Tuning a minibinder against an acyl carrier protein

Target, an acyl carrier protein from Pseudomonadota: MNASDLDKVRGFVAGMLRDHDDHGAFSDSESLIKVGRLDSLSVVKLVTFLEGDFAVDFGEVEFDPQRLDSVNGIAAVIEEYRALH

Starting binder, 74 residues: NSRRRLKISEEEFERAKRRFKEEFDADNDDLLYFVWRNLLPASDEKAERIIEFFEEEHRELLREFLEELRRLAQ

This is the structural model for those sequences.
Amino acid sequence: MNASDLDKVRGFVAGMLRDHDDHGAFSDSESLIKVGRLDSLSVVKLVTFLEGDFAVDFGEVEFDPQRLDSVNGIAAVIEEYRALH
Amino acid sequence: NSRRRLKISEEEFERAKRRFKEEFDADNDDLLYFVWRNLLPASDEKAERIIEFFEEEHRELLREFLEELRRLAQ
């Protein structure tokens, strides 16, 4: 994944955190949902973002919320989809 | 893989969404869209596992709308 794509993912995550009134820093490997910084509604928004901005088809890539728990996990889902195409 | 063959069209989804929001006094567009795009195409077992990921307060809405879309798809 190139740096521009990764910056899009980081920017979207930062936006969701701000919507939860969370202005704290985060790393690419850091858990976001399991630790309670984001919630299940955030996963819904992530799915829509991946479908819209990265054309991910969750009929082809298995939907698993645990994979969307960090920037690196989100990036891996995008890369898995790209490897199929 | 059933996602590419949506059981309900976007137009039918939008009508069902409007009726459901009125009936349940709900304002949860993102959740209802998620049901249509991701739960309706899934097997019953997978859909339930996904619903269980959500907080309890959202599970009833997800199940009710999924049931409604399933009825419309028949």

The target site combines a helical stretch (Ser40, Leu41, Val43, Val44, Lys45, Val47, Thr48, Glu51) with Pro65 and nearby loop residues (Ile33, Asp39, Phe58, Glu62, Phe63). The starting binder covers it mainly with helices 2 and 3 and the following loop, while its N-terminal arginines reach acidic target residues. All structures and binding effects here are computed and would need experimental confirmation.

Mutations are always in the binder. Each design is built on and compared with the best so far, called the reference, which is initially the starting binder.

Design 1. By the calculations, Arg4Asn with Phe53Ile and Phe54Trp appears to compromise binding severely. In the reference, Arg4 pairs with target Asp57 and Glu60, Phe53 rests on target Ser40, Val43 and Pro65, and Phe54 on Ser40 and Val44. The variant has no reliable binding pose, so blame cannot be divided.

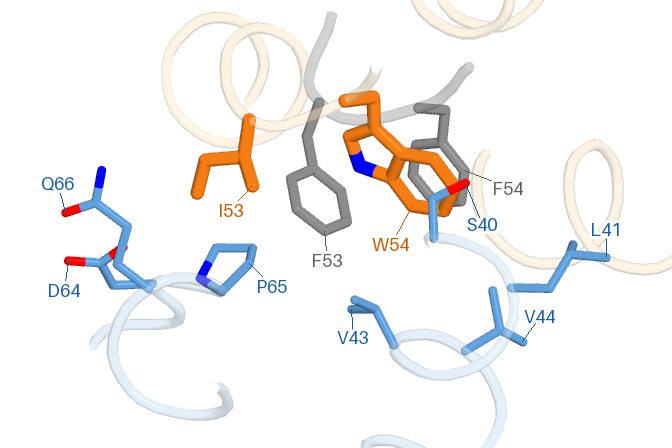
Phe53Ile and Phe54Trp near target Ser40, Val43, Val44 and Pro65, with old side chains gray, new ones orange and target residues blue. These views use one predicted model apiece and draw its polar contacts as dashes; only those that persist from model to model count as bonds in the text.

Design 2. The predicted effect of Arg4Met, Phe34Asp and Asn38Gln on binding is a large reduction. No dependable complex emerges. Phe34, on helix 2, normally covers target Val44 and Phe63, and burying a carboxylate there is probably costly. The original Asn38 only grazes the target.

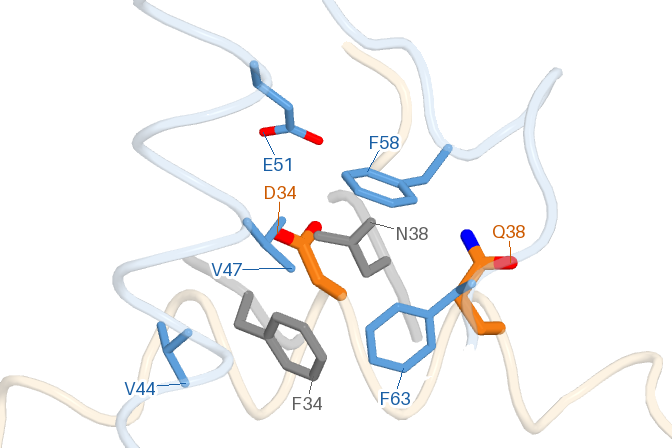
Phe34Asp and Asn38Gln beside target Val44, Val47, Glu51, Phe58 and Phe63.

Design 3. With Leu31Glu, Phe34Ile and Glu55Lys, the binder is predicted to underperform the reference badly. Its placement becomes uncertain. Lysine could relieve the repulsion between Glu55 and target Asp39, but it replaces a hydrogen-bond partner of target Ser40. Meanwhile, a charge replaces the leucine touching target Leu41, and position 34 loses its ring.

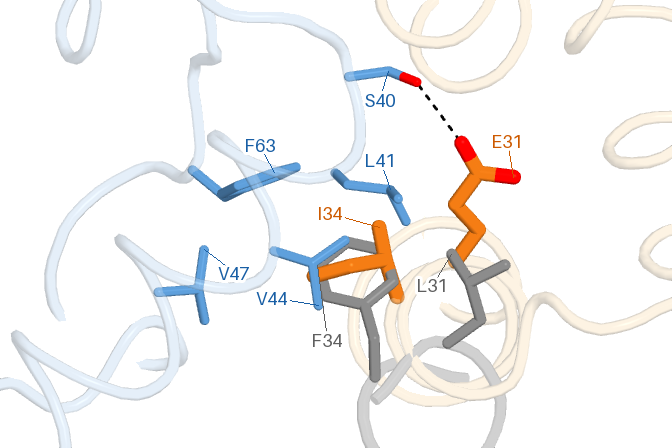
Phe34Ile and Leu31Glu near target Leu41, Val44 and Phe63.

Design 4. The Arg4Asn, Phe53Val variant shows reduced binding in the model. Asn4 loses the arginine's salt bridges, and Val53 keeps target Pro65 but no longer reaches Ser40 or Val43. A new hydrogen bond from binder Lys46 to the backbone of target Phe58 apparently cannot compensate.

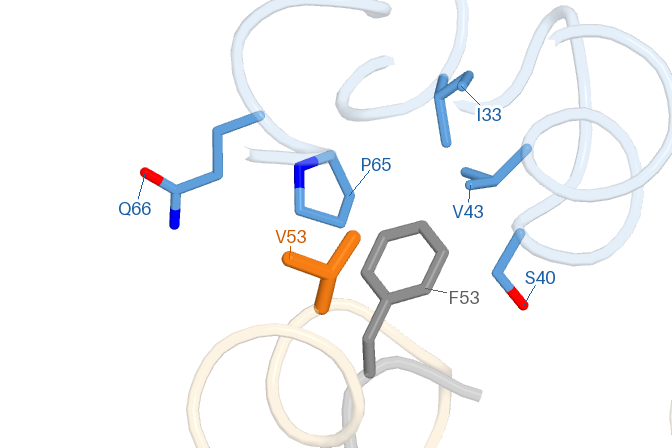
Phe53Val beside target Ser40, Val43 and Pro65.

Design 5. Computationally, Asp30Tyr with Ile50Lys appears to weaken binding. Asp30 only brushes target Val44 and Lys45, whereas tyrosine lies against both and Thr48. Lys50 still touches target Phe63, as isoleucine does, but brings a charge to a hydrophobic contact, which may outweigh the added packing.

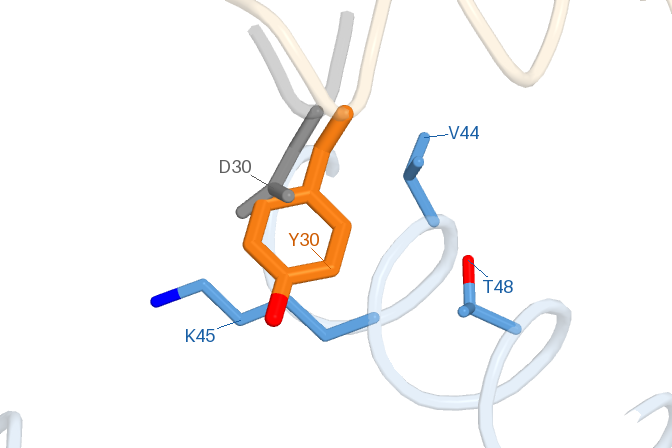
Asp30Tyr beside target Val44, Lys45 and Thr48.

Design 6. The modelled effect of Phe53Trp, Phe54Thr and His58Trp is a steep drop in binding. No convincing pose is found. Enlarging one phenylalanine and shrinking its neighbor plausibly spoils their fit around target Ser40. The part played by position 58, where helix 4 meets target Leu41, cannot be separated.

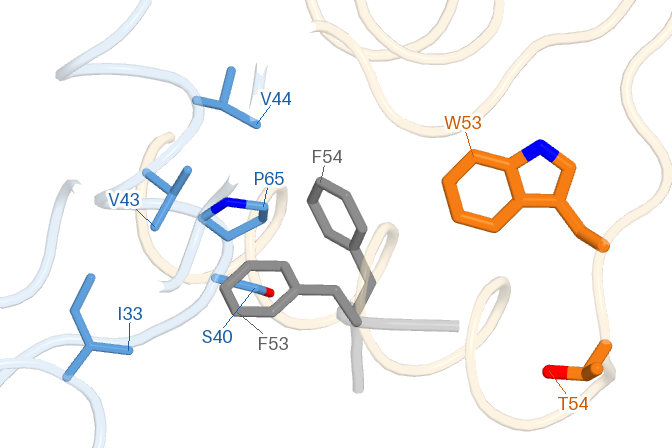
Phe53Trp and Phe54Thr, overlaid on the earlier pose, near target Ser40, Val43, Val44 and Pro65.

Design 7. Given Lys17Met, Asp30Glu and His58Trp, the binder is predicted to outperform the reference. One methylene longer than aspartate, Glu30 packs against target Val44 and Lys45, forms a salt bridge with that lysine and hydrogen-bonds to Thr48. Binder Arg37 also gains a salt bridge with target Glu51. Trp58 keeps the contact with target Leu41, and position 17 stays off the interface. The extra reach at 30 is a plausible explanation, though untested alone. All three mutations carry forward.

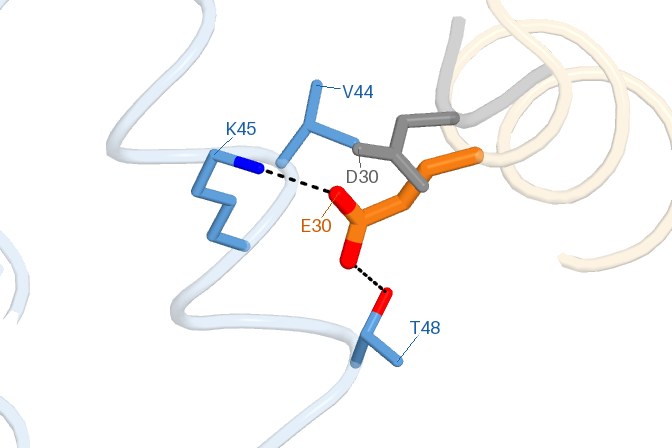
Asp30Glu beside target Val44, Lys45 and Thr48.

Design 8. The Arg3His, Phe53Met variant shows weaker predicted binding. Arg3 by now only skims target Asp57, and histidine makes no lasting contact. Like valine earlier, Met53 holds target Pro65 but lets go of Ser40 and Val43, suggesting that hydrophobicity alone cannot replace the ring's shape.

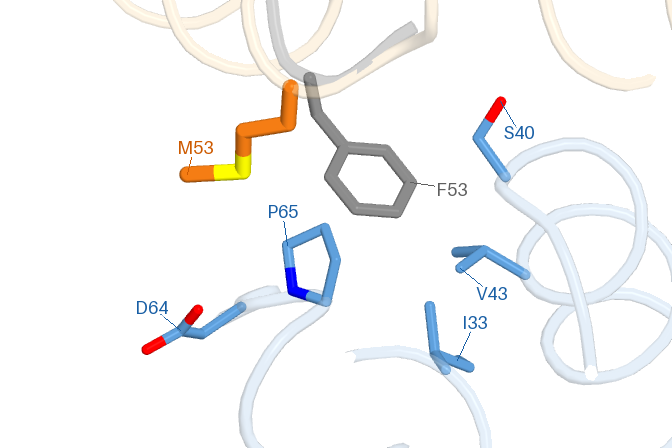
Phe53Met near target Ser40, Val43 and Pro65.

Design 9. According to the model, Arg37Ile with Phe54Thr appears to damage binding heavily. The binder has no trustworthy pose. Isoleucine cannot form Arg37's salt bridge with target Glu51, and threonine offers much less surface than Phe54 to target Ser40 and Val44. Either loss could matter.

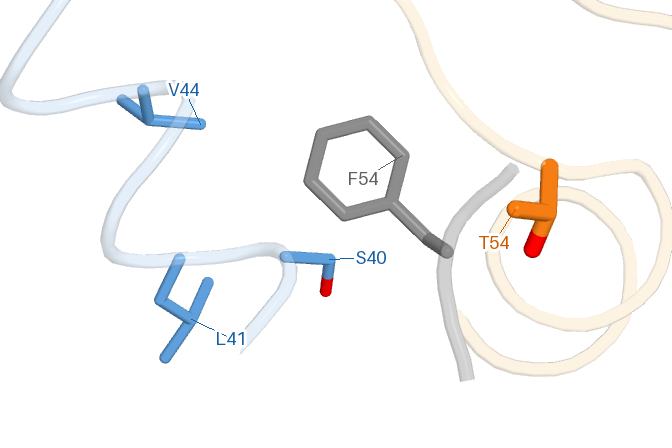
Phe54Thr, overlaid on the earlier pose, near target Ser40, Leu41 and Val44.

Design 10. The computed effect of Glu30Arg, Phe34Met and Phe54Tyr on binding is a major reduction. Again the placement is unresolved. Arginine would put a positive charge beside target Lys45, methionine replaces a ring spanning target Val44, Val47 and Phe63, and tyrosine adds a hydroxyl that may be hard to accommodate.

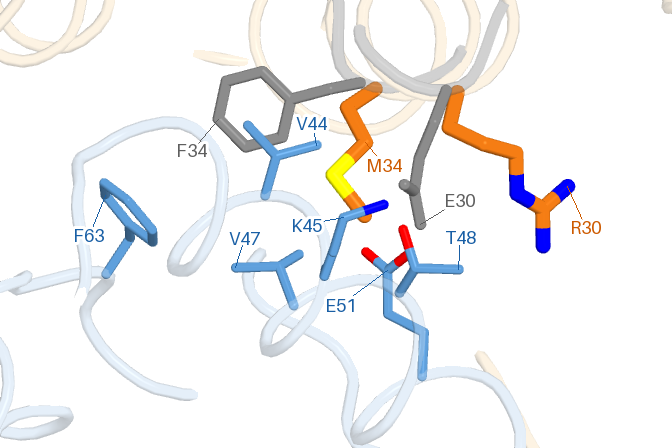
Glu30Arg and Phe34Met, overlaid on the earlier pose, near target Val44, Lys45, Val47 and Phe63.

Design 11. With Leu6Glu, Asn38Leu and Ala42Leu, the binder is expected to bind better than the reference. Position 38 trades a hydrogen bond to target Glu51 for packing against Val47, Phe58 and Phe63, and binder Phe53 picks up target Ile33. Loop positions 6 and 42 make no sustained contact before or after. Filling that hydrophobic patch is the likeliest explanation, although the mutations are not separated. This becomes the reference.

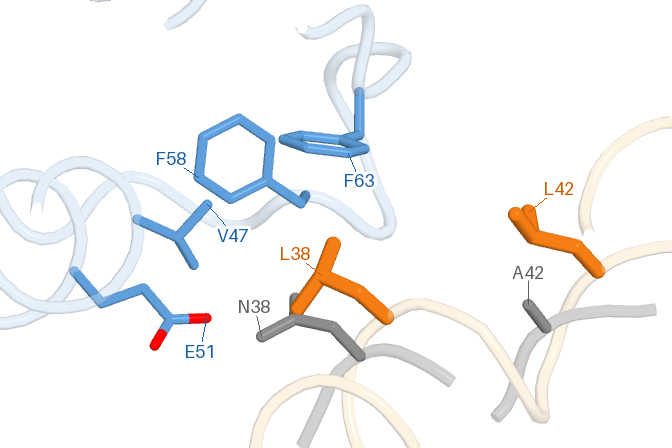
Asn38Leu and Ala42Leu, with target Val47, Glu51, Phe58 and Phe63.

Design 12. The Asn1Val, Glu68Val variant shows essentially unchanged binding in the prediction. Neither the N-terminus nor this helix 4 position engages the target, before or after. Binder Lys46 regains a salt bridge with target Glu62, without evident benefit, and the reference stays.

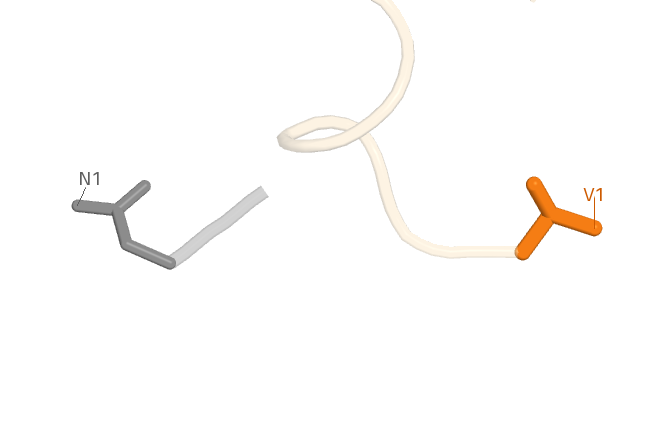
Asn1Val, with the old binder overlaid on the new pose and no target residue close enough to draw.

Design 13. By the calculations, Glu30Asp with Phe34Met and Phe54Leu appears to impair binding greatly. Asp30 loses the salt bridge to target Lys45 and the hydrogen bond to Thr48, so charge without reach seems insufficient. Met34 keeps only Val44 of its three target partners, and Leu54 loses target Leu41. Binder Leu38, Phe53 and Glu55 also shed contacts, though Arg49 gains a salt bridge with target Glu62.

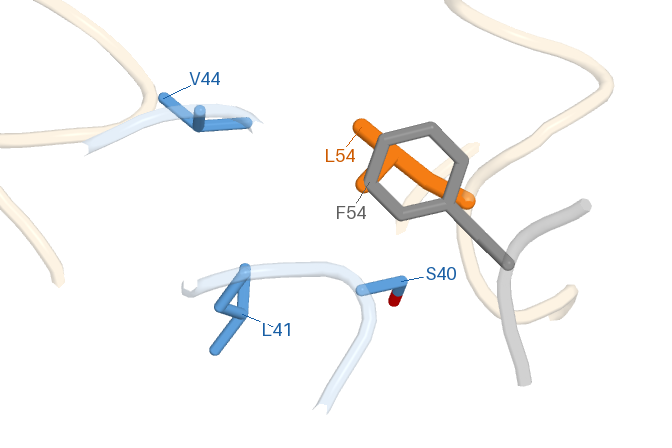
Phe54Leu beside target Ser40, Leu41 and Val44.

Design 14. The predicted effect of Ala26Val and Glu68Val on binding is an improvement. Neither position holds a target contact before or after, so direct contacts do not explain it. The backbone of binder Glu55 gains a hydrogen bond to target Ser40, perhaps through a subtle shift. Glu68Val also appears in neutral design 12, which hints at a role for loop residue Val26 without proving it. Both mutations are kept.

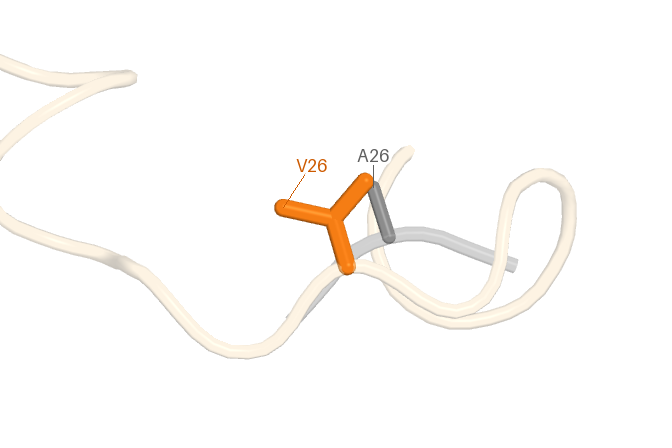
Ala26Val, with no target residue close enough to draw.

Design 15. Carrying Leu31Asp, Leu38Phe and Glu55Thr, the binder is predicted to fall far below the reference. Asp31 scarcely reaches target Leu41, and Thr55 loses all hydrogen bonding to target Ser40. Phe38 meets target Val47 and Glu51 but abandons Phe58 and Phe63, possibly being too bulky for leucine's place. Binder Glu30 also loses its packing and its bond to target Thr48.

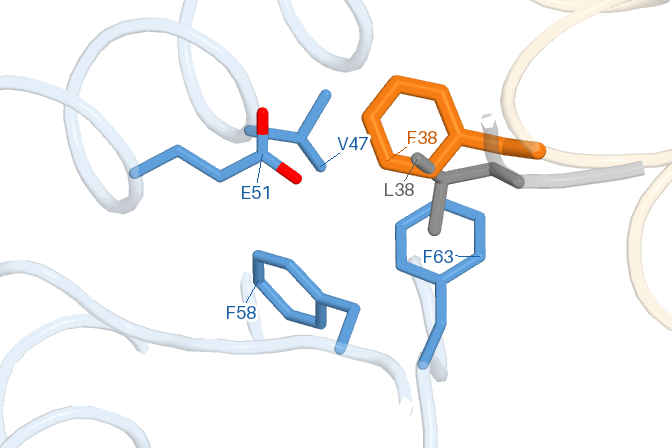
Leu38Phe near target Val47, Glu51, Phe58 and Phe63.

Design 16. The Arg4Lys, Glu30Lys, Phe54Met variant shows sharply reduced binding in the model. Position 4 is off the interface with either residue. Lys30 gives up target Lys45 and Thr48, consistent with charge repulsion, and Met54 loses target Val44. Binder Phe34 and Leu38 also slip off target Val47 and Phe58, respectively.

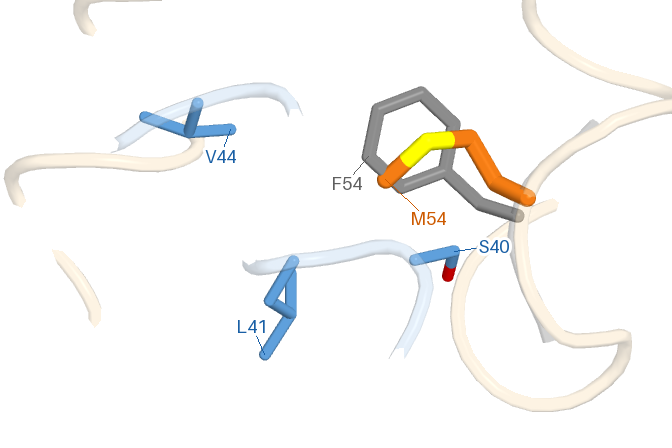
Phe54Met beside target Ser40, Leu41 and Val44.

The best overall is design 14, predicted to bind far better than the start, with a confidently modelled interface. It carries Leu6Glu, Lys17Met, Ala26Val, Asp30Glu, Asn38Leu, Ala42Leu, His58Trp and Glu68Val.

Final binder: NSRRREKISEEEFERAMRRFKEEFDVDNDELLYFVWRLLLPLSDEKAERIIEFFEEEWRELLREFLEVLRRLAQ

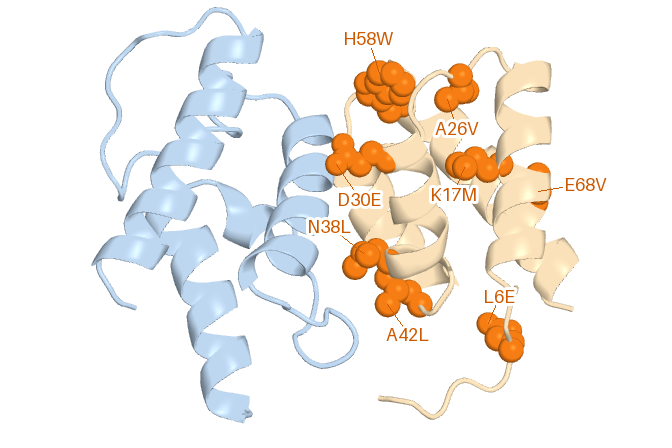
The final complex, with the target pale blue, the binder pale orange and side chains that differ from the start as orange spheres.

The predictions favor a closely fitted hydrophobic center: binder Phe34 on target Val44, Val47 and Phe63; Phe53 on Ile33, Ser40, Val43 and Pro65; and Phe54 on Ser40, Leu41 and Val44. Every design replacing one of these rings fares worse, though always alongside other mutations. Binder Leu38 fills the patch at target Val47, Phe58 and Phe63, Ile50 also covers Phe63, and Leu31 and Trp58 meet Leu41.

Around that center, the models favor polar side chains with suitable charge and reach: binder Glu30 for target Lys45 and Thr48, Arg37 for Glu51, and Glu55 for Ser40. They argue against charges at binder positions 31, 34 and 50, a short or positive side chain at 30, an aromatic ring at 38, and shrinking or enlarging the three phenylalanines.